# Nanobody substitutions against a RES domain-containing protein

The target is a RES domain-containing protein from Gammaproteobacteria.

Target sequence: MTSFRLVDEDYLESAFSGDGARLYGGRWNTPGVAVIYTAQSLSLAQLELLVHLEADDVLRRHWRYFAVEVDSRAILVCESWADLPPDYAAWPAPASTRALGERWIAESVSVGLSVPSAVTPGEHNILLNPAHPGYAAAVVVGAPRPLRLDRRLVKG

Starting nanobody, numbered sequentially along its chain: QVQLVESGGGLVQAGGSLRLSCAASGSTFRDYAMGWYRQAPGKQRDFLAVIQTGGSTNYADSVKGRFTISRDNAKNTAYLQMNSLKVEDTAVYYCAAAPRGTDNPAYWGQGTQVTVSS

A model of the two together, with the target as the first chain:
């Protein structure tokens, strides 16, 4: 399957290291744990970006996106593996989703985990574990391509 | 955007202590998670510690109990206090910063050398 990841073009070499999430944490990972976040569509990737960044940051940066080919057999659907926490979409991100992601990483359950988006109901993000021994075989990262965000998306 | 400058590295005897500093330029320091990594020659860069905007911390098992990360938002500075240093702690130490969001890259300093002699 194809998933999508947006990055600032100045940081293309580290786009798939998982270090941003390792440092800041994410909805599905505790700080200290490397995770790569991708979205099921490029439109979802843009929405996930916009909910976290200030308008000035978004407009000043030159964005690139990657199409990421992930072996669908290497992707686990979160709901088929574990009970989805009822507060999974809460803001700020709850301890329950971080604990679930921590277990997924610590047990090396799969290369990918399909989790529901807190931003867009019915859509999913694909988490990737870069430390999983199957990662290199299951994940093929495409060449980065320019993304021109429509300025109307960031006006108030 | 943020520029990071590490300082405080140097030569120290085993069992000794060092305190590393990471000065961040820019007004957004308080919004960043701050971290420390190290890289020994010929090895991959290793995560050591992170401190969140609200002050909570996480450590790699290899340094837990010996290293302490802290931050001073008024001075735009993160610190790594390293105690009970061992020869195997010899490396270039890098400060890292991450803004909000999982789609942002980590920002890196240029590194400071720490050498622990036996």
């Amino acid at each position: 399957m194809t998933s999508f990841r947006l990055v600032d073009e100045d940081y293309l070499e580290s786009a798939f290291s998982g270090d941003g999430a390792r440092l800041y944490g994410g909805r599905w990972n505790t700080p200290g744990v490397a995770v790569i976040y991708t979205a099921q569509s490029l439109s979802l990737a843009q929405l996930e970006l916009l909910v976290h960044l200030e308008a000035d940051d978004v407009l000043r940066r030159h964005w690139r996106y990657f199409a990421v080919e992930v072996d669908s057999r290497a992707i686990l659907v979160c709901e088929s593996w574990a009970d989805l926490p009822p507060d999974y979409a809460a803001w700020p991100a709850p301890a329950s989703t971080r604990a679930l992601g921590e277990r997924w990483i610590a047990e090396s359950v799969s290369v990918g985990l399909s989790v529901p988006s807190a931003v867009t109901p019915g859509e999913h993000n694909i988490l990737l574990n870069p430390a999983h021994p199957g990662y290199a075989a299951a994940v093929v990262v495409g060449a980065p391509r320019p993304l021109r965000l429509d300025r109307r998306l960031v006006k108030g | 955007q943020v520029q990071l400058v590490e300082s405080g590295g140097g030569l120290v005897q085993a069992g000794g202590s060092l305190r590393l500093s990471c000065a961040a330029s820019g007004s957004t320091f308080r919004d960043y998670a701050m971290g420390w990594y190290r890289q020994a020659p010929g090895k991959q860069r290793d995560f050591l510690a992170v401190i969140q905007t609200g002050g909570s911390t996480n450590y790699a098992d290899s340094v837990k109990g010996r290293f302490t990360i802290s931050r001073d938002n008024a001075k735009n500075t993160a610190y790594l206090q390293m105690n009970s240093l061992k020869v195997e702690d010899t490396a270039v130490y890098y400060c890292a910063a991450a803004p909000r969001g999982t789609d942002n890259p980590a920002y890196w300093g240029q590194g400071t050398q720490v050498t622990v002699s036996s």

All structures and binding outcomes here are computational predictions, not measurements.

## 1. Asp103Gly

Problem: What happens when Asp103Gly removes an acidic side chain from the binder's CDR3 loop?

Solution: The variant outperforms the starting design in silico and is carried forward. Asp103 rests against target Leu49, whereas Gly103 hydrogen-bonds through its backbone to target Arg5. Binder Arg100 also gains contact with target His52. Glycine's small size and flexibility may let the loop settle closer.

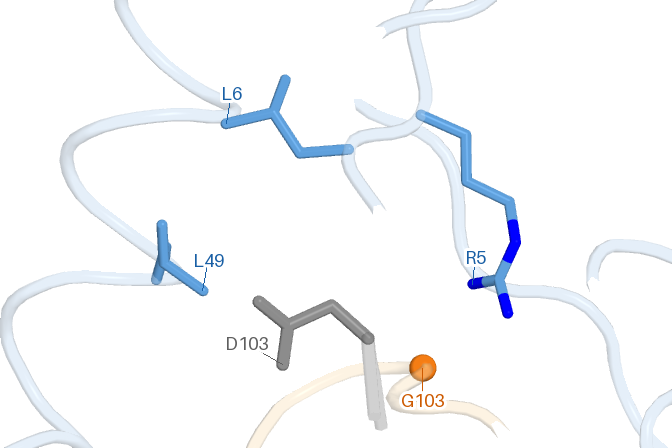
Asp103Gly beside target Arg5, Leu6 and Leu49, with the old side chain in gray, the new residue in orange and target residues in blue. In every panel, a dashed line is a polar contact in that particular model; the text follows the consensus of the predictions, so the two can differ.

## 2. Gln52Leu

Problem: How does Gln52Leu, a polar-to-hydrophobic substitution in CDR2, compare with the best design so far?

Solution: Predicted affinity is far lower. Gln52 hydrogen-bonds to the backbone of target Leu23 and lies against target Pro31; with leucine, no reliable pose emerges. Leucine's side chain cannot form that bond, a likely reason for the loss.

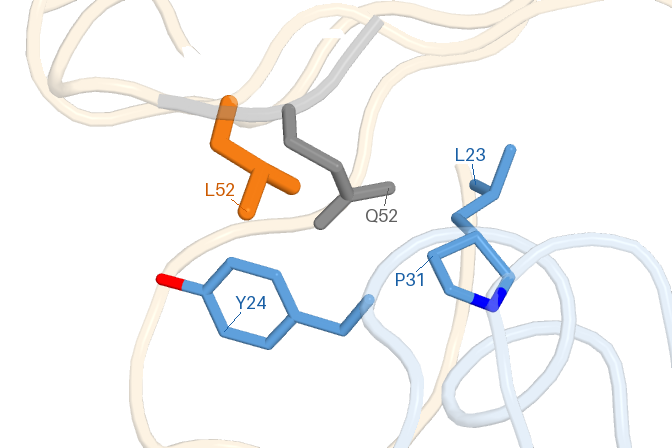
Gln52Leu with target Leu23, Tyr24 and Pro31.

## 3. Asn104Thr

Problem: Asn104Thr exchanges one small polar CDR3 residue for another. What is the effect?

Solution: Computed binding is about the same, and the substitution is not kept. Asn104 only grazes target Arg5, Gly20, Leu49 and Leu53, while threonine grazes target Gly20 and Arg61. Neither appears to contribute much here.

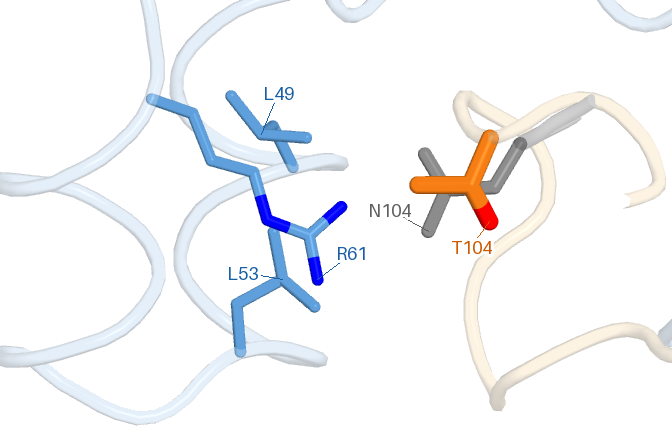
Asn104Thr with target Leu49, Leu53 and Arg61.

## 4. Asn58Tyr + Asn104Thr

Problem: What follows from Asn58Tyr + Asn104Thr, which pairs a new aromatic ring in CDR2 with the CDR3 threonine?

Solution: Computed binding goes down sharply. Binder Asn58 normally sits against target Pro31, but this variant cannot be placed with confidence. Since Asn104Thr alone changes little, suspicion falls on the bulky tyrosine or on the combination.

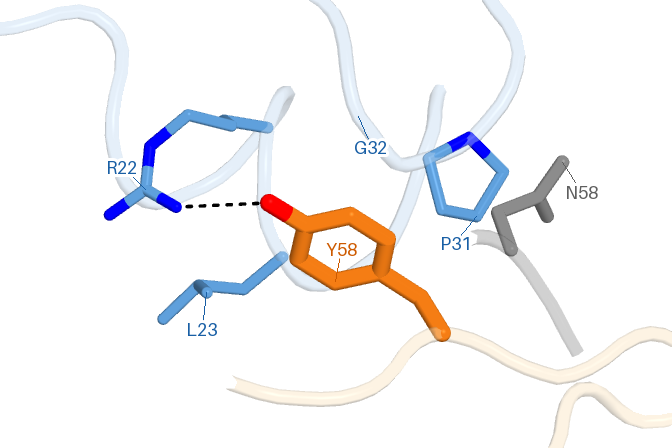
Asn58Tyr with target Arg22, Leu23, Pro31 and Gly32.

## 5. Asp31Glu + Asn58Tyr

Problem: Asp31Glu + Asn58Tyr combines a longer acidic side chain in CDR1 with the CDR2 tyrosine. How does it fare?

Solution: It underperforms the best design so far in silico. Binder Asp31 brushes target Tyr24, while Glu31 finds no lasting partner. Tyr58 meets target Leu23 and Gly32 as well as Pro31, but the binder sits in a different pose. The ring may require that shift, although the two substitutions' effects cannot be separated.

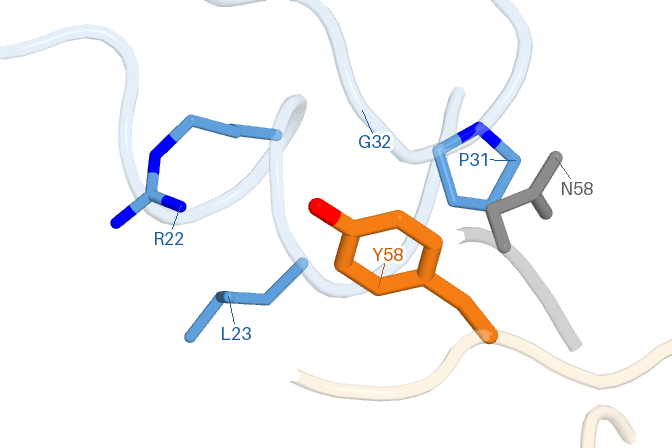
Asn58Tyr alongside target Arg22, Leu23, Pro31 and Gly32.

## 6. Ala33Phe + Gly103Leu

Problem: What does Ala33Phe + Gly103Leu do by adding hydrophobic bulk to CDR1 and CDR3?

Solution: Predicted affinity is much lower, and the pose becomes uncertain. Beforehand, Ala33 fits against target Leu23 and Tyr24, and the Gly103 backbone bonds to target Arg5. Either larger residue could crowd its site.

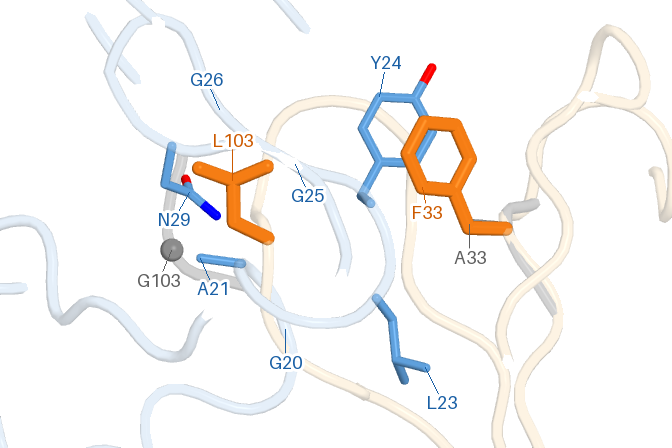
Ala33Phe + Gly103Leu overlaid on the earlier design's pose, with target residues including Gly20, Leu23 and Tyr24.

## 7. Ala96Pro

Problem: How does the binder respond to Ala96Pro at the base of CDR3?

Solution: The variant underperforms by a wide margin in silico. Ala96 scarcely reaches target Leu23 and proline contacts it more fully, so the contacts do not explain the result. Proline's constrained backbone and missing amide hydrogen may disturb the strand leading into the loop.

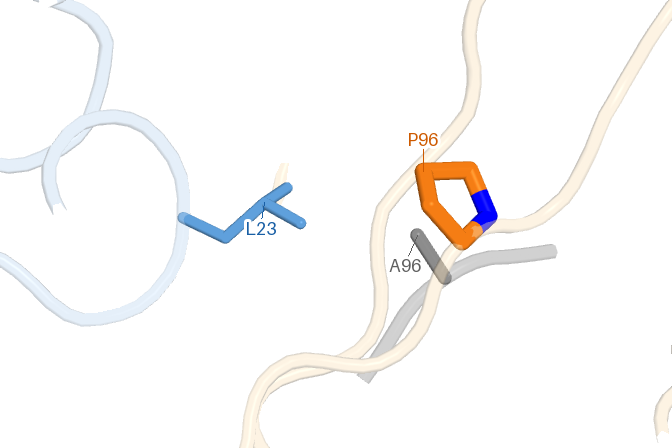
Ala96Pro with target Leu23.

## 8. Arg100Ile

Problem: Arg100Ile replaces a long, positive CDR3 side chain with a branched hydrocarbon. What happens?

Solution: Computed binding drops steeply. Arg100 lies against target Tyr24 and His52, whereas the isoleucine variant has no dependable pose. Arginine's reach and flat charged tip probably suit these aromatic rings in a way isoleucine cannot match.

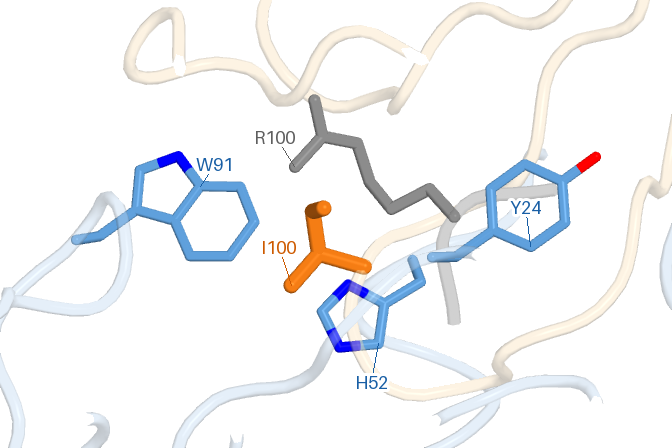
Arg100Ile with target Tyr24, His52 and Trp91.

## 9. Pro99Arg + Asn104Thr

Problem: What is the effect of Pro99Arg + Asn104Thr, both in CDR3?

Solution: Predicted affinity is higher, and both substitutions join Gly103 in the best design so far. Pro99 skims target Tyr24; arginine does too, and also approaches target Asp57. Thr104 retains only a faint contact with target Gly20, while binder Ala96 now rests on target Leu23. Because Asn104Thr alone is neutral, Arg99 probably contributes, alone or with threonine, perhaps through charge attraction or a freer backbone.

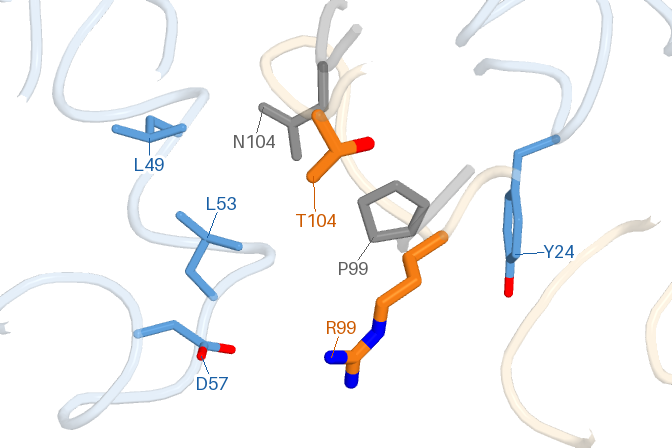
Pro99Arg + Asn104Thr with target Tyr24, Leu49, Leu53 and Asp57.

## 10. Ala106Val

Problem: Ala106Val adds two methyl groups near the end of CDR3. How does computed binding respond?

Solution: It goes up greatly, and Val106 is carried forward. Alanine contacts only target Asp19, while valine also reaches target Tyr11 and Leu23, plausibly filling a hydrophobic gap.

New hydrogen bonds link binder Arg100 to the target His52 backbone, binder Thr102 to target Arg5, and the backbones of binder Gly103 and target Asp8. The gains appear to outweigh lost contacts of binder Ala98, Thr102 and Tyr107 with target Gly20, Tyr37 and Tyr11, respectively.

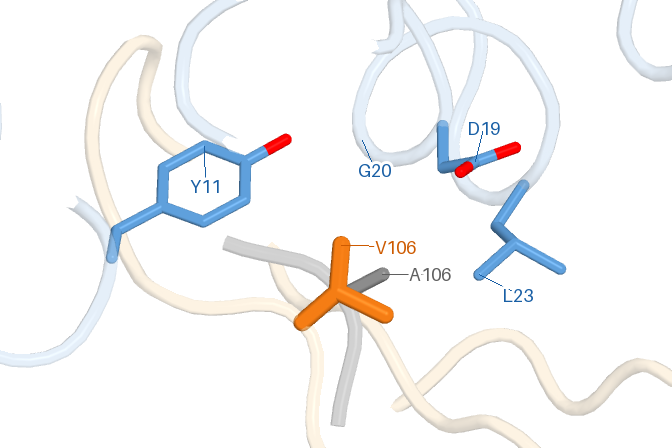
Ala106Val with target Tyr11, Asp19, Gly20 and Leu23.

## 11. Arg100Pro

Problem: What happens when Arg100Pro puts a rigid ring into CDR3?

Solution: Predicted affinity is far lower than for the best design so far. Arg100 contacts target Tyr24 and His52 and bonds to the latter's backbone. Proline merely brushes Tyr24, and the pose changes. As with isoleucine, losing arginine's reach and hydrogen-bond donors is a plausible cause.

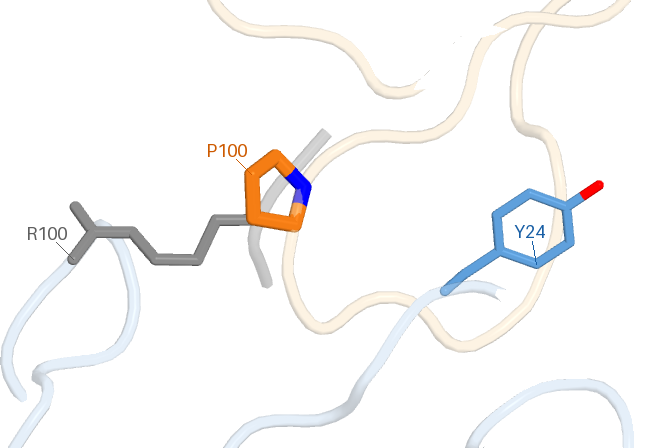
Arg100Pro with target Tyr24, the old binder overlaid on the new pose.

## 12. Ala98Tyr

Problem: How does Ala98Tyr, a small-to-aromatic substitution early in CDR3, perform?

Solution: It underperforms heavily in silico. The Ala98 methyl group sits against target Leu23, and with tyrosine no trustworthy pose is found. There is probably too little room for a ring.

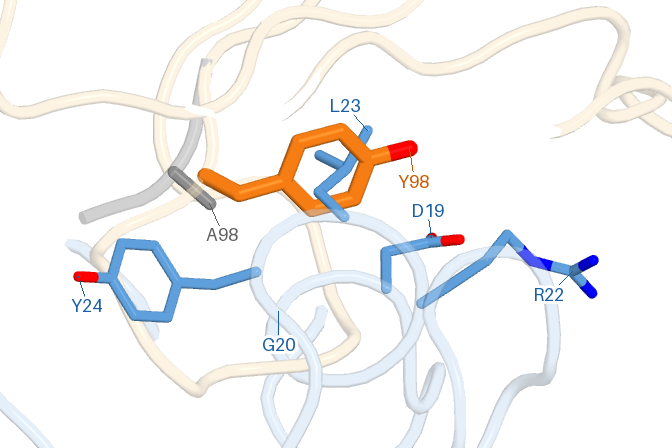
Ala98Tyr overlaid on the earlier design's pose, with target Asp19, Gly20, Arg22, Leu23 and Tyr24.

## 13. Gly103Lys

Problem: Gly103Lys adds a long, positive side chain to the middle of CDR3. What results?

Solution: Computed binding goes down. Lysine reaches target Glu48, Leu49 and His52, but glycine's backbone bond to target Asp8 disappears. Binder Thr102 gains contacts with target Ala21 and Tyr37 while losing its bond to target Arg5, and binder Arg100 leaves target Tyr24. Accommodating a side chain here seems to cost the loop its preferred shape.

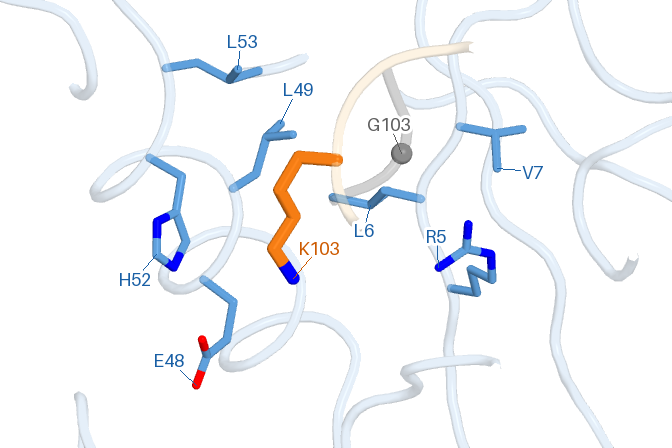
Gly103Lys with target residues including Arg5, Glu48, Leu49 and His52.

## 14. Gly35Leu

Problem: What does Gly35Leu do by adding a hydrophobic side chain at the end of CDR1?

Solution: Predicted affinity is much lower. Gly35 only just meets target Leu23, and the leucine variant has no well-defined placement. The space left by glycine may be needed for Leu23 or for neighboring binder side chains.

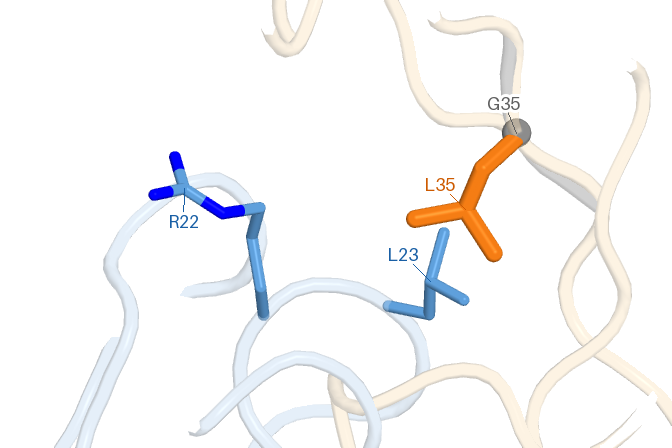
Gly35Leu overlaid on the earlier design's pose, with target Arg22 and Leu23.

## 15. Ala98Leu

Problem: How does Ala98Leu, which puts a branched aliphatic side chain in CDR3, compare with the best design so far?

Solution: Computed binding falls a long way. Alanine's contact with target Leu23 gives way to an uncertain pose. Leucine and tyrosine fare alike despite different chemistry, suggesting a size limit at position 98.

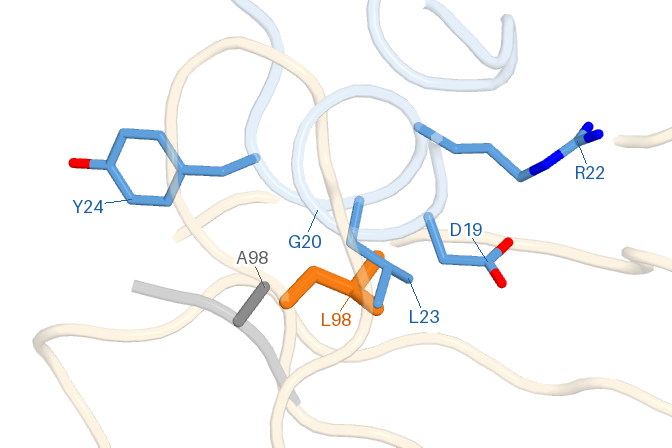
Ala98Leu overlaid on the earlier design's pose, with target Asp19, Gly20, Arg22, Leu23 and Tyr24.

## 16. Thr53Leu

Problem: Thr53Leu makes a CDR2 residue larger and nonpolar. What is the effect?

Solution: Predicted affinity is essentially unchanged, and Thr53 stays. Threonine hardly touches target Tyr24, whereas leucine rests against it. The added contact brings no clear benefit, perhaps because it is peripheral.

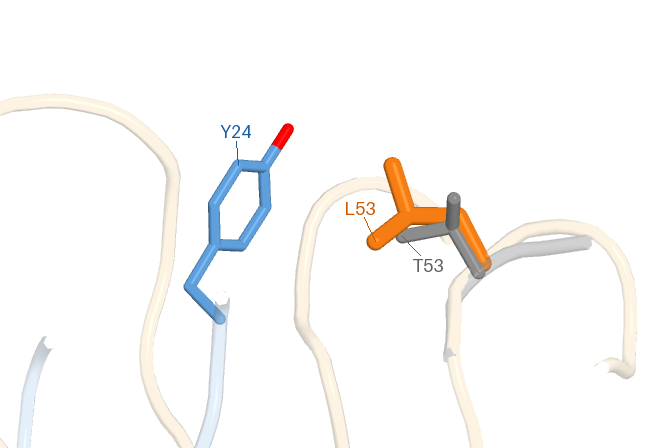
Thr53Leu with target Tyr24.

## 17. Gln52Leu + Gly101Thr

Problem: What happens with Gln52Leu + Gly101Thr, in CDR2 and CDR3 respectively?

Solution: The pair strongly underperforms in silico. Leu52 keeps the contact with target Pro31 but loses the bond to the target Leu23 backbone. Thr101 presses against target His52 and Leu53, which glycine only grazes. Binder Asn58 trades packing on target Pro31 for a bond to its backbone, and binder Thr102 loses its bond to target Arg5. Given variant 2, Gln52Leu could account for the decline; the effect of Gly101Thr alone is unknown.

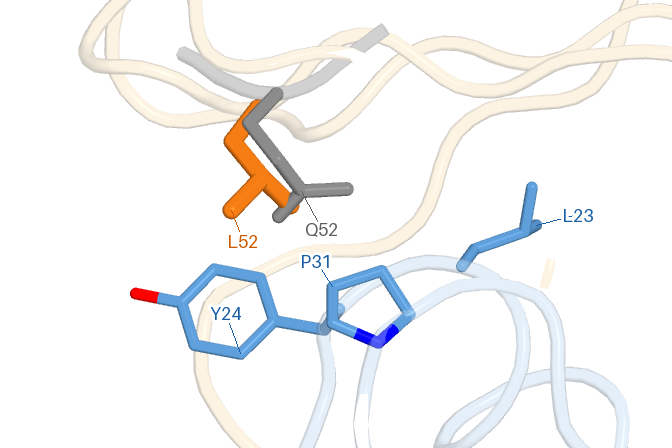
Gln52Leu alongside target Leu23, Tyr24 and Pro31.

## 18. Arg99Lys + Val106Ala

Problem: Arg99Lys + Val106Ala swaps one positive CDR3 residue for another and restores a starting alanine. How does it fare?

Solution: Computed binding goes down substantially. In the best design so far, Arg99 forms a salt bridge with target Asp57, close to the like charges of target Arg60 and Arg61. Lysine preserves that bridge, but Ala106 loses target Tyr11 and Leu23, keeping only Asp19.

Binder Arg100 loses its bond to target His52, and binder Val50 leaves target Pro31. Binder Ala98 and Thr102 regain their earlier contacts, with Thr102 bonding to target Arg5 through its backbone instead. This partial reversal of variant 10 points toward the loss of valine, though lysine may contribute.

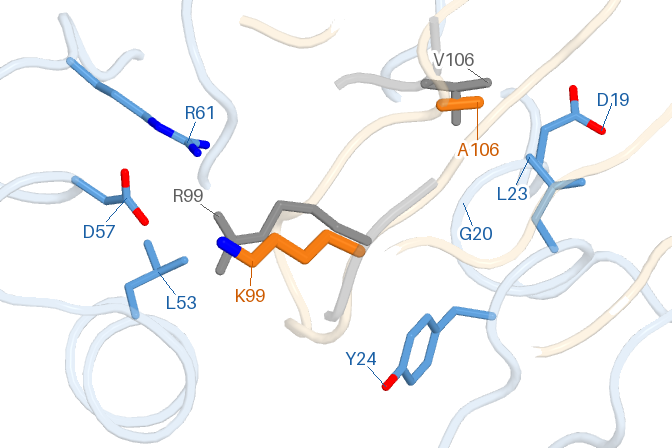
Arg99Lys + Val106Ala with target residues including Asp19, Leu23, Asp57 and Arg61.

## The best design overall

Variant 10, carrying Pro99Arg + Asp103Gly + Asn104Thr + Ala106Val, has far higher predicted affinity than the starting nanobody and a confidently modelled interface.

Its sequence: QVQLVESGGGLVQAGGSLRLSCAASGSTFRDYAMGWYRQAPGKQRDFLAVIQTGGSTNYADSVKGRFTISRDNAKNTAYLQMNSLKVEDTAVYYCAAARRGTGTPVYWGQGTQVTVSS

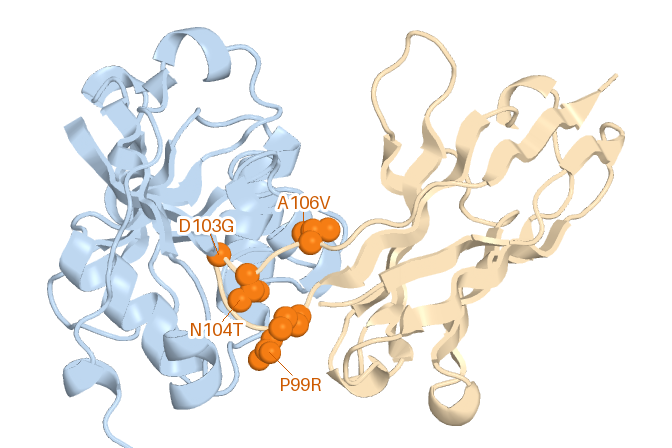
The whole final complex, with the target pale blue, the binder pale orange and side chains that differ from the start as orange spheres.

## What this target wants from a binder

The predictions favor a close fit around target Asp19 to Tyr24. Binder framework residues Tyr37, Phe47 and Trp108 supply aromatic surfaces, with Tyr37 hydrogen-bonding to target Asp19. Binder Val50, Gln52 and Asn58 cover target Pro31, and position 52 favors a side chain that can bond to the target Leu23 backbone.

In CDR3, they favor a compact hydrophobic valine at 106 against target Tyr11 and Leu23, arginine at 100 against target Tyr24 and His52, and glycine at 103 for a backbone bond to target Asp8. A positive residue at 99 near target Asp57 probably helps, while the case for threonine at 104 is weaker.

The predictions argue against bulk at binder positions 35 and 98, proline at 96 or 100, hydrophobic replacements for Gln52 or Arg100, and charged side chains at 103. Phe33 and Tyr58 are also suspect, though seen only in paired substitutions. Overall, computed binding favors added packing only where it leaves room for target Leu23 and supports the interface's hydrogen bonds.